# Fitting a minibinder to a COQ10 START domain protein

How does a small helical protein grip a surface that is partly polar and partly greasy? This site offers strands with charged side chains and exposed backbone groups, alongside a leucine-rich helix and loops. A binder has to cover nonpolar surface while replacing the hydrogen bonds to water that buried polar groups give up.

The target is a coenzyme Q-binding protein COQ10 START domain-containing protein from Bacteroidota: MPVIVLTTKIKAPIQVVFDLSRSIDLHQSSLQHTSEKAIAGRTSGLVEEGETVTWQAVHFGIKQKLTSLITDVQPHHFFADEMVSGAFKRFRHEHHFSEDGYGITTMKDIFDYDSPLGFLGHLADILFLKRYMTRLLEQRNVALKNTAEDGSWKELPGMLVHS

The starting binder has 90 residues: GKPKYGVTDEELSELLEDQYLSNLRSFLKALFNYKGEGLSRGQKIFMRIYIFFVVLKLIFAPPDIEKALENYKKMVEEAQKRYEERLKKQ

Backbone model:
């Protein structure tokens, strides 16, 4: 049962970081190499509690679709998304946010998942899947950090309405 | 705002059916044509075996869409309750 934990320090207000982490447009632009797209449910702007998103992406040369739901939202401090159906047996991705009083927001990601196919899925995790998923999350987080810090977040759909 | 569910149960059921068929088609195509770019030889062999068993699972033990809808409804109900609780504390 793999758990991926990442911590990212971002020189931006917690409200900006929280909203960016809910941006479909940022997620798509940060992972363009997988051709990741939101194709159903909410397909642009900021995800809200109770909404679904159906994602299509290419992983290991195989096009896959996955539907997730935003299940828990505590504005500016926490939200979670969980798999409704997809390539995993299950997943839950928690997003935690705190700020330090010096203008730095700490974003912590906890991605907890199970691979399908029992033993074979466990072996895949050991060989390469956990490392691959970790790199995808890191790439997304670097893009989020840069977008928050350089001010380009202001051009993304939904950000001006909620900030 | 208040949580809104942008899809009805019927729309979600249709999405999950399309998702299943799309994923089955993708893995069937990969079963015969998997190239494994960027993977070691051992990883390519493992992936071909993995793909084969994913196809078997999808055909002989397809996802239970009705159970997925039940779980979705429970998660949505819990989200609605949390939202309403937050409004009462404002």
């Amino acid at each position: 049962m793999p758990v991926i934990v990442l911590t990212t320090k971002i020189k931006a207000p917690i409200q900006v970081v929280f909203d960016l982490s809910r941006s479909i447009d940022l997620h798509q632009s940060s992972l363009q190499h997988t051709s990741e797209k939101a194709i159903a449910g909410r397909t642009s702007g900021l995800v809200e509690e109770g909404e679904t998103v159906t994602w299509q992406a290419v992983h290991f040369g195989i096009k896959q679709k996955l539907t997730s739901l935003i299940t828990d939202v505590q504005p500016h401090h926490f939200f979670a998304d969980e798999m409704v159906s997809g390539a995993f047996k299950r997943f839950r991705h928690e997003h935690h946010f705190s700020e330090d009083g010096y203008g730095i927001t700490t974003m912590k990601d906890i991605f907890d998942y199970d691979s399908p196919l029992g033993f074979l899925g466990h072996l895949a995790d050991i060989l390469f899947l956990k490392r691959y998923m970790t790199r995808l999350l890191e790439q997304r987080n670097v893009a989020l950090k840069n977008t928050a810090e350089d001010g380009s977040w202001k051009e993304l759909p939904g950000m001006l309405v909620h900030s | 705002g208040k949580p809104k569910y942008g899809v009805t149960d019927e729309e979600l059921s249709e999405l999950l059916e399309d998702q299943y068929l799309s994923n089955l088609r993708s893995f069937l195509k990969a079963l015969f044509n998997y190239k494994g770019e960027g993977l070691s030889r051992g990883q390519k062999i493992f992936m071909r075996i993995y793909i084969f068993f994913v196809v078997l699972k999808l055909i002989f033990a397809p996802p239970d869409i009705e159970k997925a809808l039940e779980n979705y409804k429970k998660m949505v109900e819990e989200a609605q309750k949390r939202y309403e609780e937050r409004l009462k504390k404002q």

All structures and binding outcomes here are computed, not measured. Each variant edits the baseline, meaning the best binder so far, and is compared with it.

## 1. p.Ile49Tyr

Claim: the p.Ile49Tyr variant binds better than the baseline. Agree or disagree?

Result: Disagree; it is predicted to be about equal and is not kept. Isoleucine and tyrosine both just graze target Leu120 from helix 2, so the larger ring seems to find nothing more to cover.

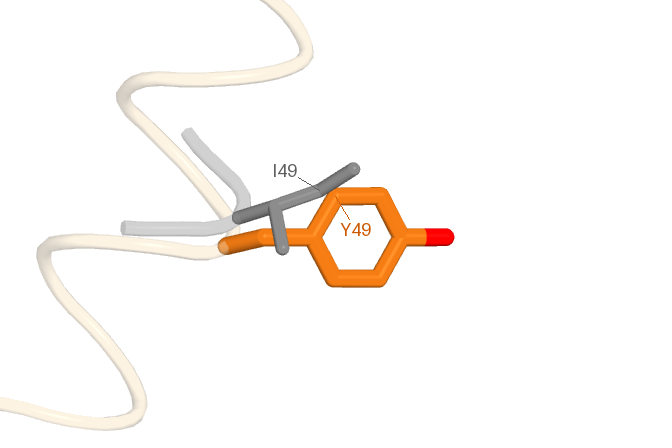
The p.Ile49Tyr edit, with the old side chain gray and the new one orange; target residues, blue in close-ups, are too distant to appear here. Only one of the repeated predictions is pictured each time, with dashes for its possible hydrogen bonds; a bond that most other predictions lack is treated as absent in the text.

## 2. p.Phe53Met

Would p.Phe53Met be considered an affinity-maturing edit?

Result: No, predicted affinity stays flat, and the baseline stands. Methionine rests against target Leu117 and Leu120 just as phenylalanine does, suggesting that this helix 2 position accepts nonpolar bulk with or without a ring.

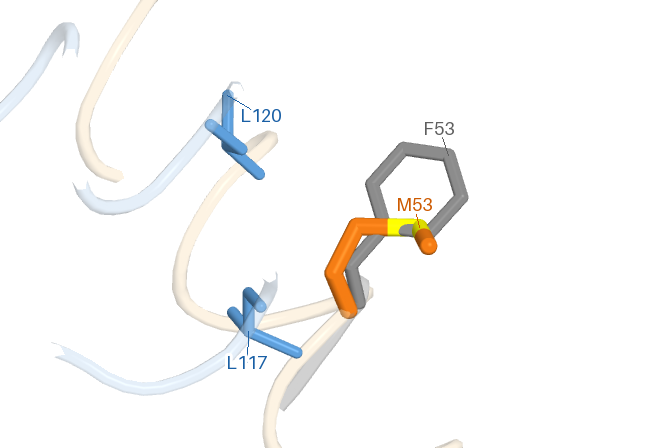
The p.Phe53Met edit beside target Leu117 and Leu120.

## 3. p.Pro3His/p.Phe53Met/p.Tyr72Leu

Is this combination expected to enhance or reduce affinity?

Result: It is expected to do neither and is set aside. In the binder's opening loop, histidine gives up proline's contact with target Glu49, although nearby Tyr5 gains one with target Glu51. Met53 keeps the same leucine partners. On helix 3, Leu72 retains target Leu69 and trades target Thr52 for Val84, so gains and losses may cancel.

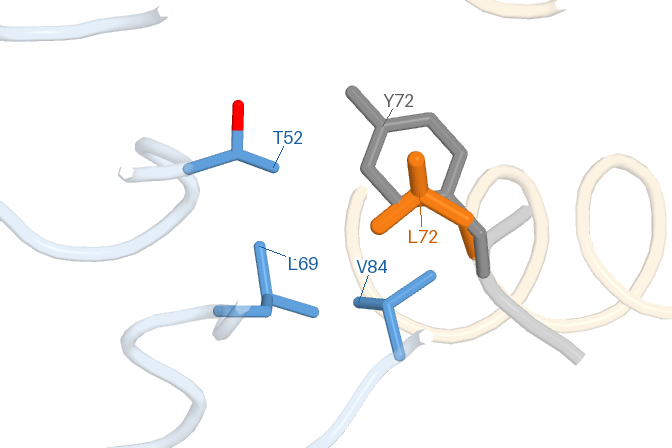
The p.Tyr72Leu edit with target Thr52, Leu69 and Val84.

## 4. p.Leu12Phe/p.Leu39Val/p.Met75Leu

Claim: this variant is a better binder than the baseline. Agree or disagree?

Result: Disagree; modelled binding is about equal, so the baseline stays. On helix 1, where leucine only brushes target Thr67, Phe12 lies against target Thr52, Thr67 and Val84. Binder Tyr72 also reaches that valine.

Losses may offset this coverage. The shorter loop residue Val39 lets go of target Phe60, and binder Tyr34 loses its hold on target Phe60 and Ile62. On helix 3, Leu75 keeps target Leu69 but not Thr71 or Glu82.

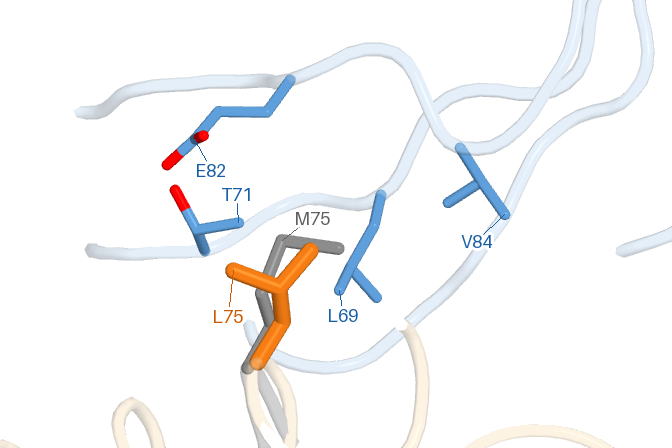
The p.Met75Leu edit with target Leu69, Thr71, Glu82 and Val84.

## 5. p.Phe27Glu/p.Ala79Met/p.Arg86Lys

Would these edits mature affinity?

Result: No, computed affinity holds level, and none is kept. On helix 1, Glu27 replaces ring packing against target Ile62 and Gln64 with a hydrogen bond to that glutamine. On helix 3, Met79 extends alanine's contact with target Glu49 to Gly50 and Thr71. Lys86, lacking arginine's branched array of hydrogen-bond donors, loses the salt bridge to target Glu49 and the bond to the target Val73 backbone.

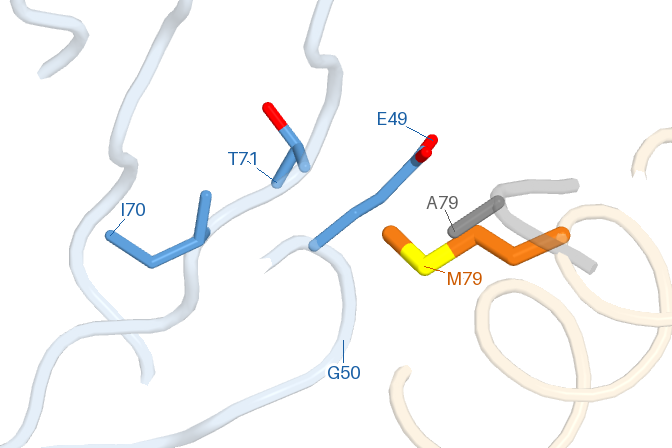
The p.Ala79Met edit with target Glu49, Gly50, Ile70 and Thr71.

## 6. p.Asp18Leu/p.Leu39Val

Is this pair expected to be affinity-enhancing or affinity-reducing?

Result: It is expected to be neither, leaving the baseline unchanged. Leu18 removes a helix 1 salt bridge to target Lys65, but binder Ser22 now hydrogen-bonds to that lysine and binder Asn23 leans on it, perhaps compensating. Val39 again loses target Phe60, and binder Tyr34 again releases target Phe60 and Ile62.

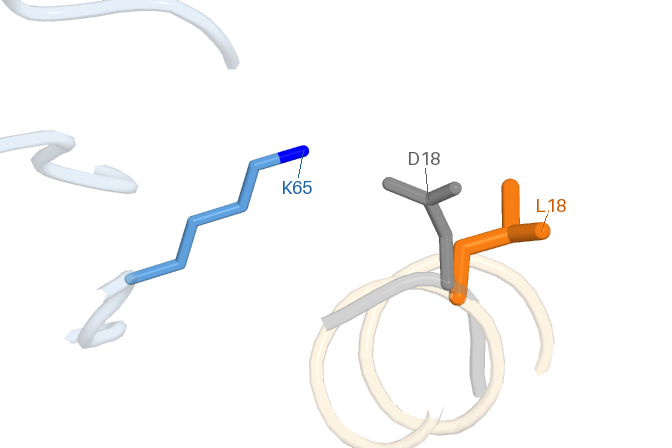
The p.Asp18Leu edit beside target Lys65.

## 7. p.Lys4Thr/p.Met75Leu

Claim: this variant binds more tightly than the baseline. Agree or disagree?

Result: Disagree; the prediction is about the same, and neither edit is retained. Loop position 4 only skims the target with either side chain. Leu75 holds target Leu69 and Thr71 but loses target Glu82, which suggests that methionine's extra reach matters little.

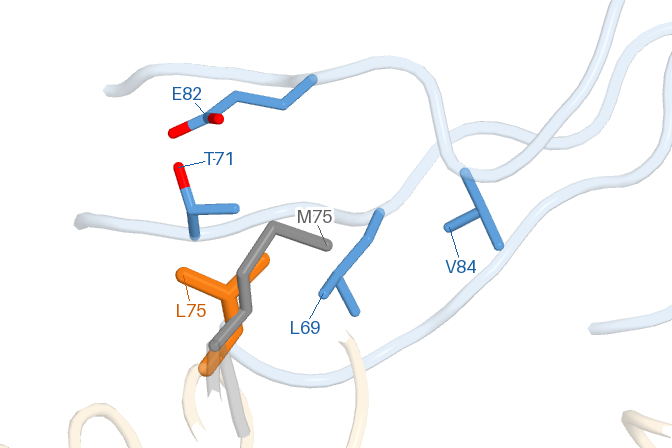
The p.Met75Leu edit with target Leu69, Thr71, Glu82 and Val84.

## 8. p.Pro3Leu/p.Phe27Tyr

Would this pair count as affinity-maturing?

Result: No, predicted affinity stays flat, and the baseline remains. Leu3 meets target Glu49 as proline does. Tyr27 preserves the ring's contacts with target Ile62 and Gln64 and adds a hydrogen bond to the latter, possibly worth no more than the bonds to water it replaces.

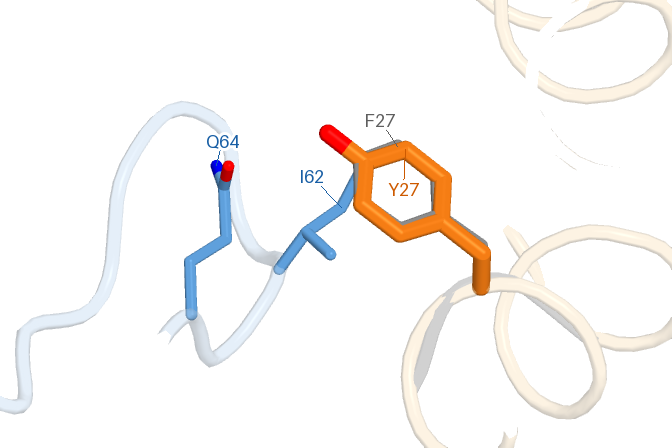
The p.Phe27Tyr edit with target Ile62 and Gln64.

## 9. p.Ala68Ile

Is p.Ala68Ile expected to enhance or reduce affinity?

Result: It is expected to enhance affinity and joins the baseline. Alanine on helix 3 scarcely reaches target Val84, whereas isoleucine settles against target Val84 and Ser85. The larger branched side chain probably fills a gap over this strand and buries more nonpolar surface.

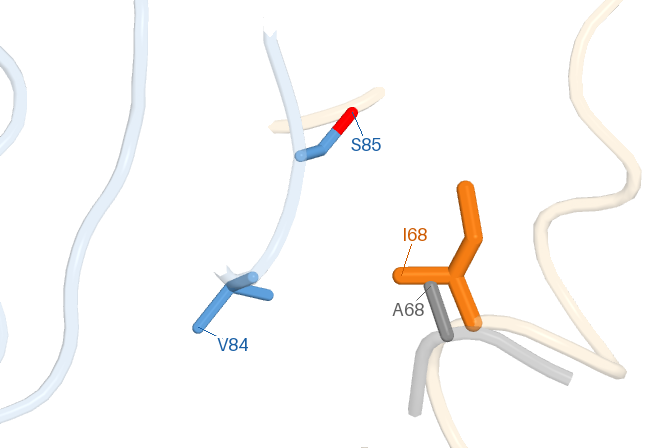
The p.Ala68Ile edit with target Val84 and Ser85.

## 10. p.Ile51Ser

Claim: the p.Ile51Ser variant binds better than the baseline. Agree or disagree?

Result: Disagree; it is predicted to bind worse, so Ile51 stays. This helix 2 isoleucine nestles against target Ile62, which small, polar serine hardly touches. The loss of hydrophobic support may also shift the binder: its Tyr5 and Gln19 lose hydrogen bonds to target Glu49 and the Thr67 backbone, respectively, and its Phe53 leaves target Leu117. Helix 3 gains some packing, apparently too little to compensate.

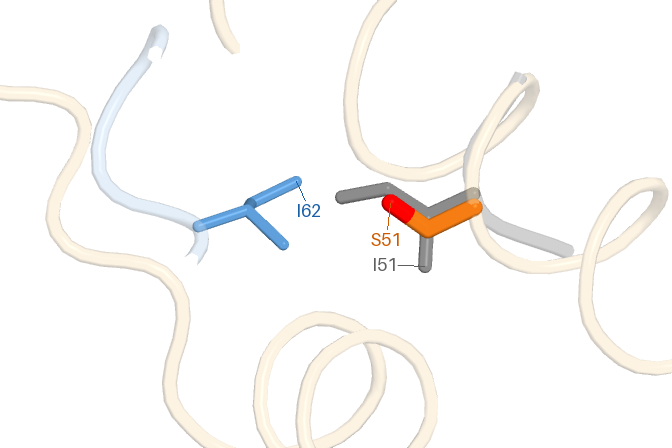
The p.Ile51Ser edit beside target Ile62.

## 11. p.Leu16Glu

Would p.Leu16Glu be considered affinity-maturing?

Result: No, modelled affinity is about level, and the edit is dropped. Leucine on helix 1 lightly brushes target Val84 and Ser85, while glutamate hydrogen-bonds to that serine. Binder Lys4 gains a backbone hydrogen bond with target Glu49 but approaches the like charge of target Arg42, and binder Ile68 loses target Val84. These effects may balance.

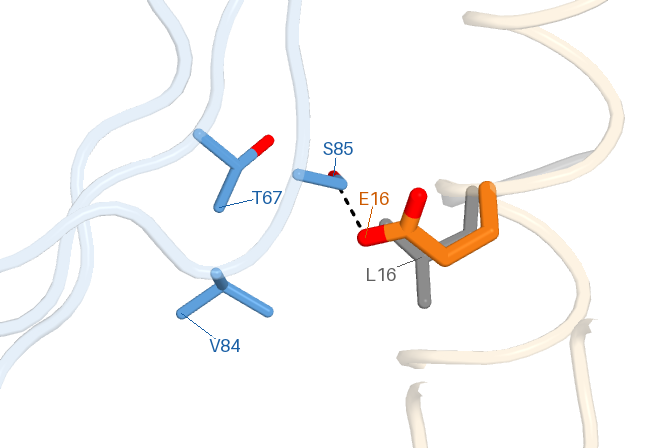
The p.Leu16Glu edit with target Thr67, Val84 and Ser85.

## 12. p.Gln19Met/p.Phe27Asp/p.Phe53Met

Is this variant expected to be affinity-enhancing or affinity-reducing?

Result: It is expected to be reducing and is not kept. Gln19 on helix 1 hydrogen-bonds to the backbones and side chains of target Thr67 and Ser85; methionine fits there but makes none of those bonds. Asp27 bonds to target Gln64 but gives up packing against target Ile62 and Gln64, and the binder's opening loop changes partners.

Met53 keeps its contacts and is neutral alone in variant 2. The lost glutamine network is therefore a plausible cause, though its effect cannot be separated from that of Asp27.

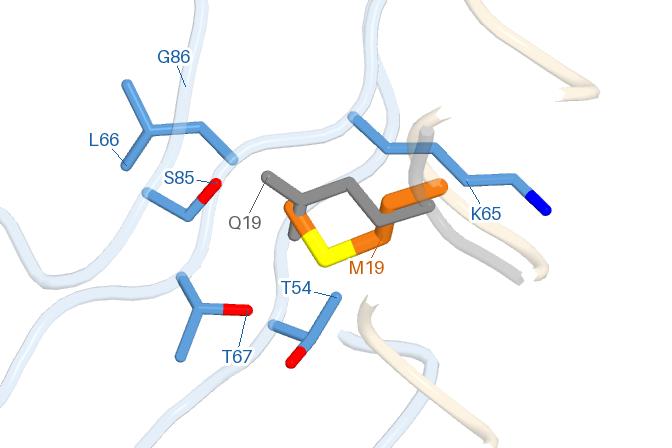
The p.Gln19Met edit with target residues including Lys65, Leu66, Thr67 and Ser85.

## 13. p.Pro3Leu/p.Gly6Asn

Claim: this variant is a better binder than the baseline. Agree or disagree?

Result: Agree; it is predicted to bind better, and both edits carry forward. Where glycine only grazes target Gly50, Asn6 contacts target Gly41 and Glu51 and hydrogen-bonds to the backbone and side chain of target Thr52. Leu3 keeps the contact with target Glu49, while binder Tyr5 loses its hydrogen bond there. The new amide plausibly fastens the loop to the strand, but no variant tests it alone.

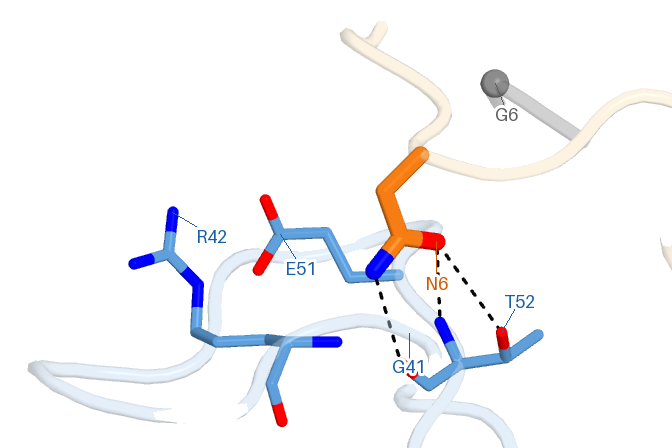
The p.Gly6Asn edit with target Gly41, Arg42, Glu51 and Thr52.

## 14. p.Met47Phe/p.Tyr83Asn

Would these edits mature affinity?

Result: No, they erode predicted affinity severely, and the baseline stands. On helix 2, Phe47 keeps methionine's contacts with target Phe60 and Phe128 and adds target Ile62. On helix 3, Asn83 loses only a glancing touch on target Glu49. Binder Gln19 gains a bond to the target Lys65 backbone, while binder Ile68 and Tyr72 lose target Ser85 and Val84, respectively. A rigid ring might fit less well than flexible methionine, but the contacts do not explain so large a drop.

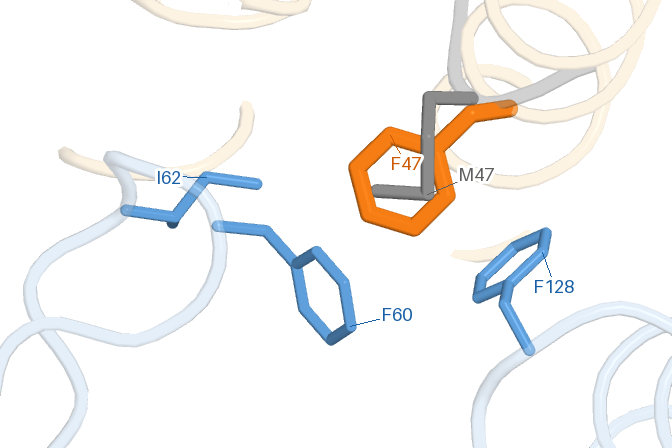
The p.Met47Phe edit with target Phe60, Ile62 and Phe128.

## 15. p.Tyr5Leu/p.Leu15Ile/p.Val54Met

Is this combination expected to enhance or reduce affinity?

Result: It is expected to enhance affinity and becomes the baseline. Leu5 preserves the loop's contact with target Gly50. On helix 1, Ile15 keeps target Ala40 and adds target Thr54. On helix 2, where valine hardly reaches target Leu117, Met54 lies against target Pro116 and Leu117. Wider nonpolar coverage may outweigh the loss of binder Asn6's bond to the target Thr52 side chain, though no single edit can take the credit.

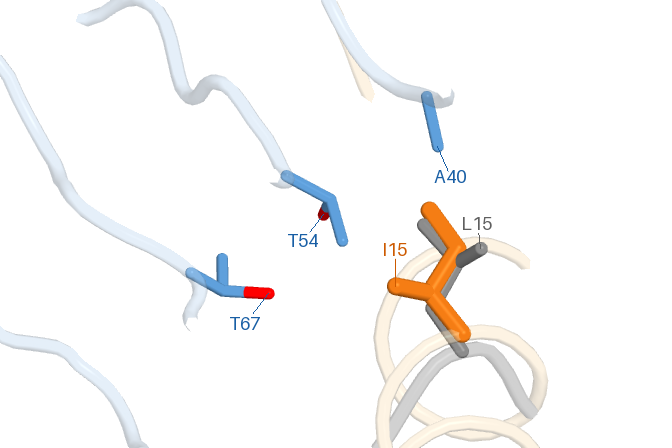
The p.Leu15Ile edit with target Ala40, Thr54 and Thr67.

## 16. p.Tyr83Asn

Claim: the p.Tyr83Asn variant binds better than the baseline. Agree or disagree?

Result: Disagree; computed binding is about equal, so Tyr83 stays. Either side chain merely skims target Glu49, and binder Arg86 picks up a contact with target Gln74. This neutrality points to p.Met47Phe as the likelier source of the drop in variant 14, although the baselines differ.

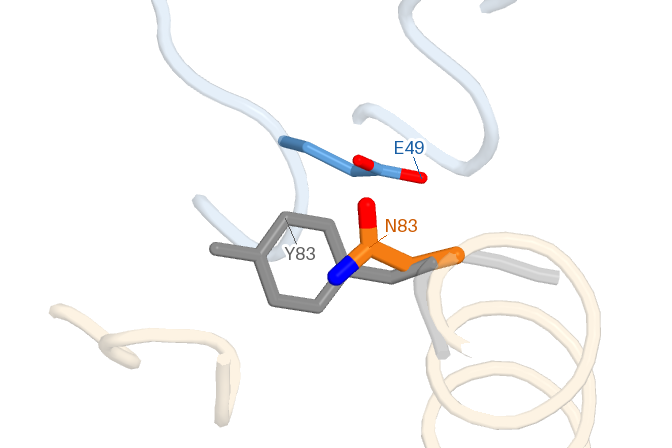
The p.Tyr83Asn edit beside target Glu49.

## What does this target want from a binder?

The best design overall is variant 15, which carries p.Pro3Leu/p.Tyr5Leu/p.Gly6Asn/p.Leu15Ile/p.Val54Met/p.Ala68Ile. It is predicted to bind far better than the start, and its interface is modelled with confidence.

Its sequence is: GKLKLNVTDEELSEILEDQYLSNLRSFLKALFNYKGEGLSRGQKIFMRIYIFFMVLKLIFAPPDIEKILENYKKMVEEAQKRYEERLKKQ

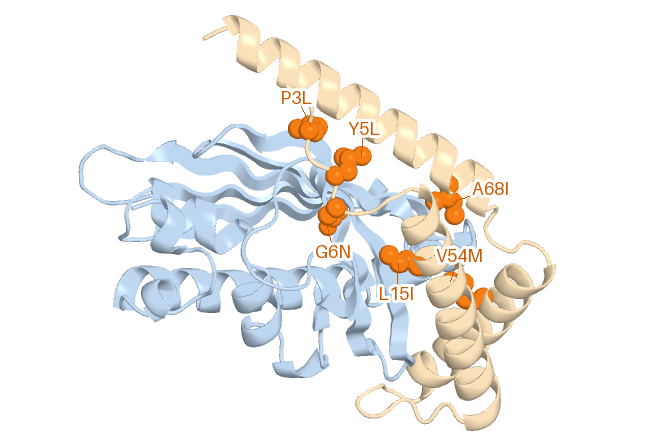
The whole final complex, with the target pale blue, the binder pale orange and side chains that differ from the start as orange spheres.

Along the target's strands, the predictions favor polar side chains that reach the backbone. Binder Gln19 bonds to target Thr67 and Ser85, binder Asn6 to target Thr52, and binder Asn23 and Ser26 to target Lys65 and Lys63. Binder Arg82 and Arg86 complement the acidic patch at target Glu49 and Asp72.

Elsewhere, they favor nonpolar side chains long enough to make contact. The clearest cases are binder Ile68 over target Val84 and Ser85, and binder Ile51 against target Ile62. Binder Phe46, Met47, Tyr50, Phe53 and Met54 cover the target's greasy stretch from Pro116 to Phe128, while binder Ile15 spans target Ala40 and Thr54.

The predictions argue against a small polar residue at binder position 51 and, less directly, against phenylalanine at 47 or methionine at 19 together with aspartate at 27. Fringe positions 4, 49 and 83 show little response to the edits tried, and an added hydrogen bond at 16 or 27 does not ensure better predicted binding.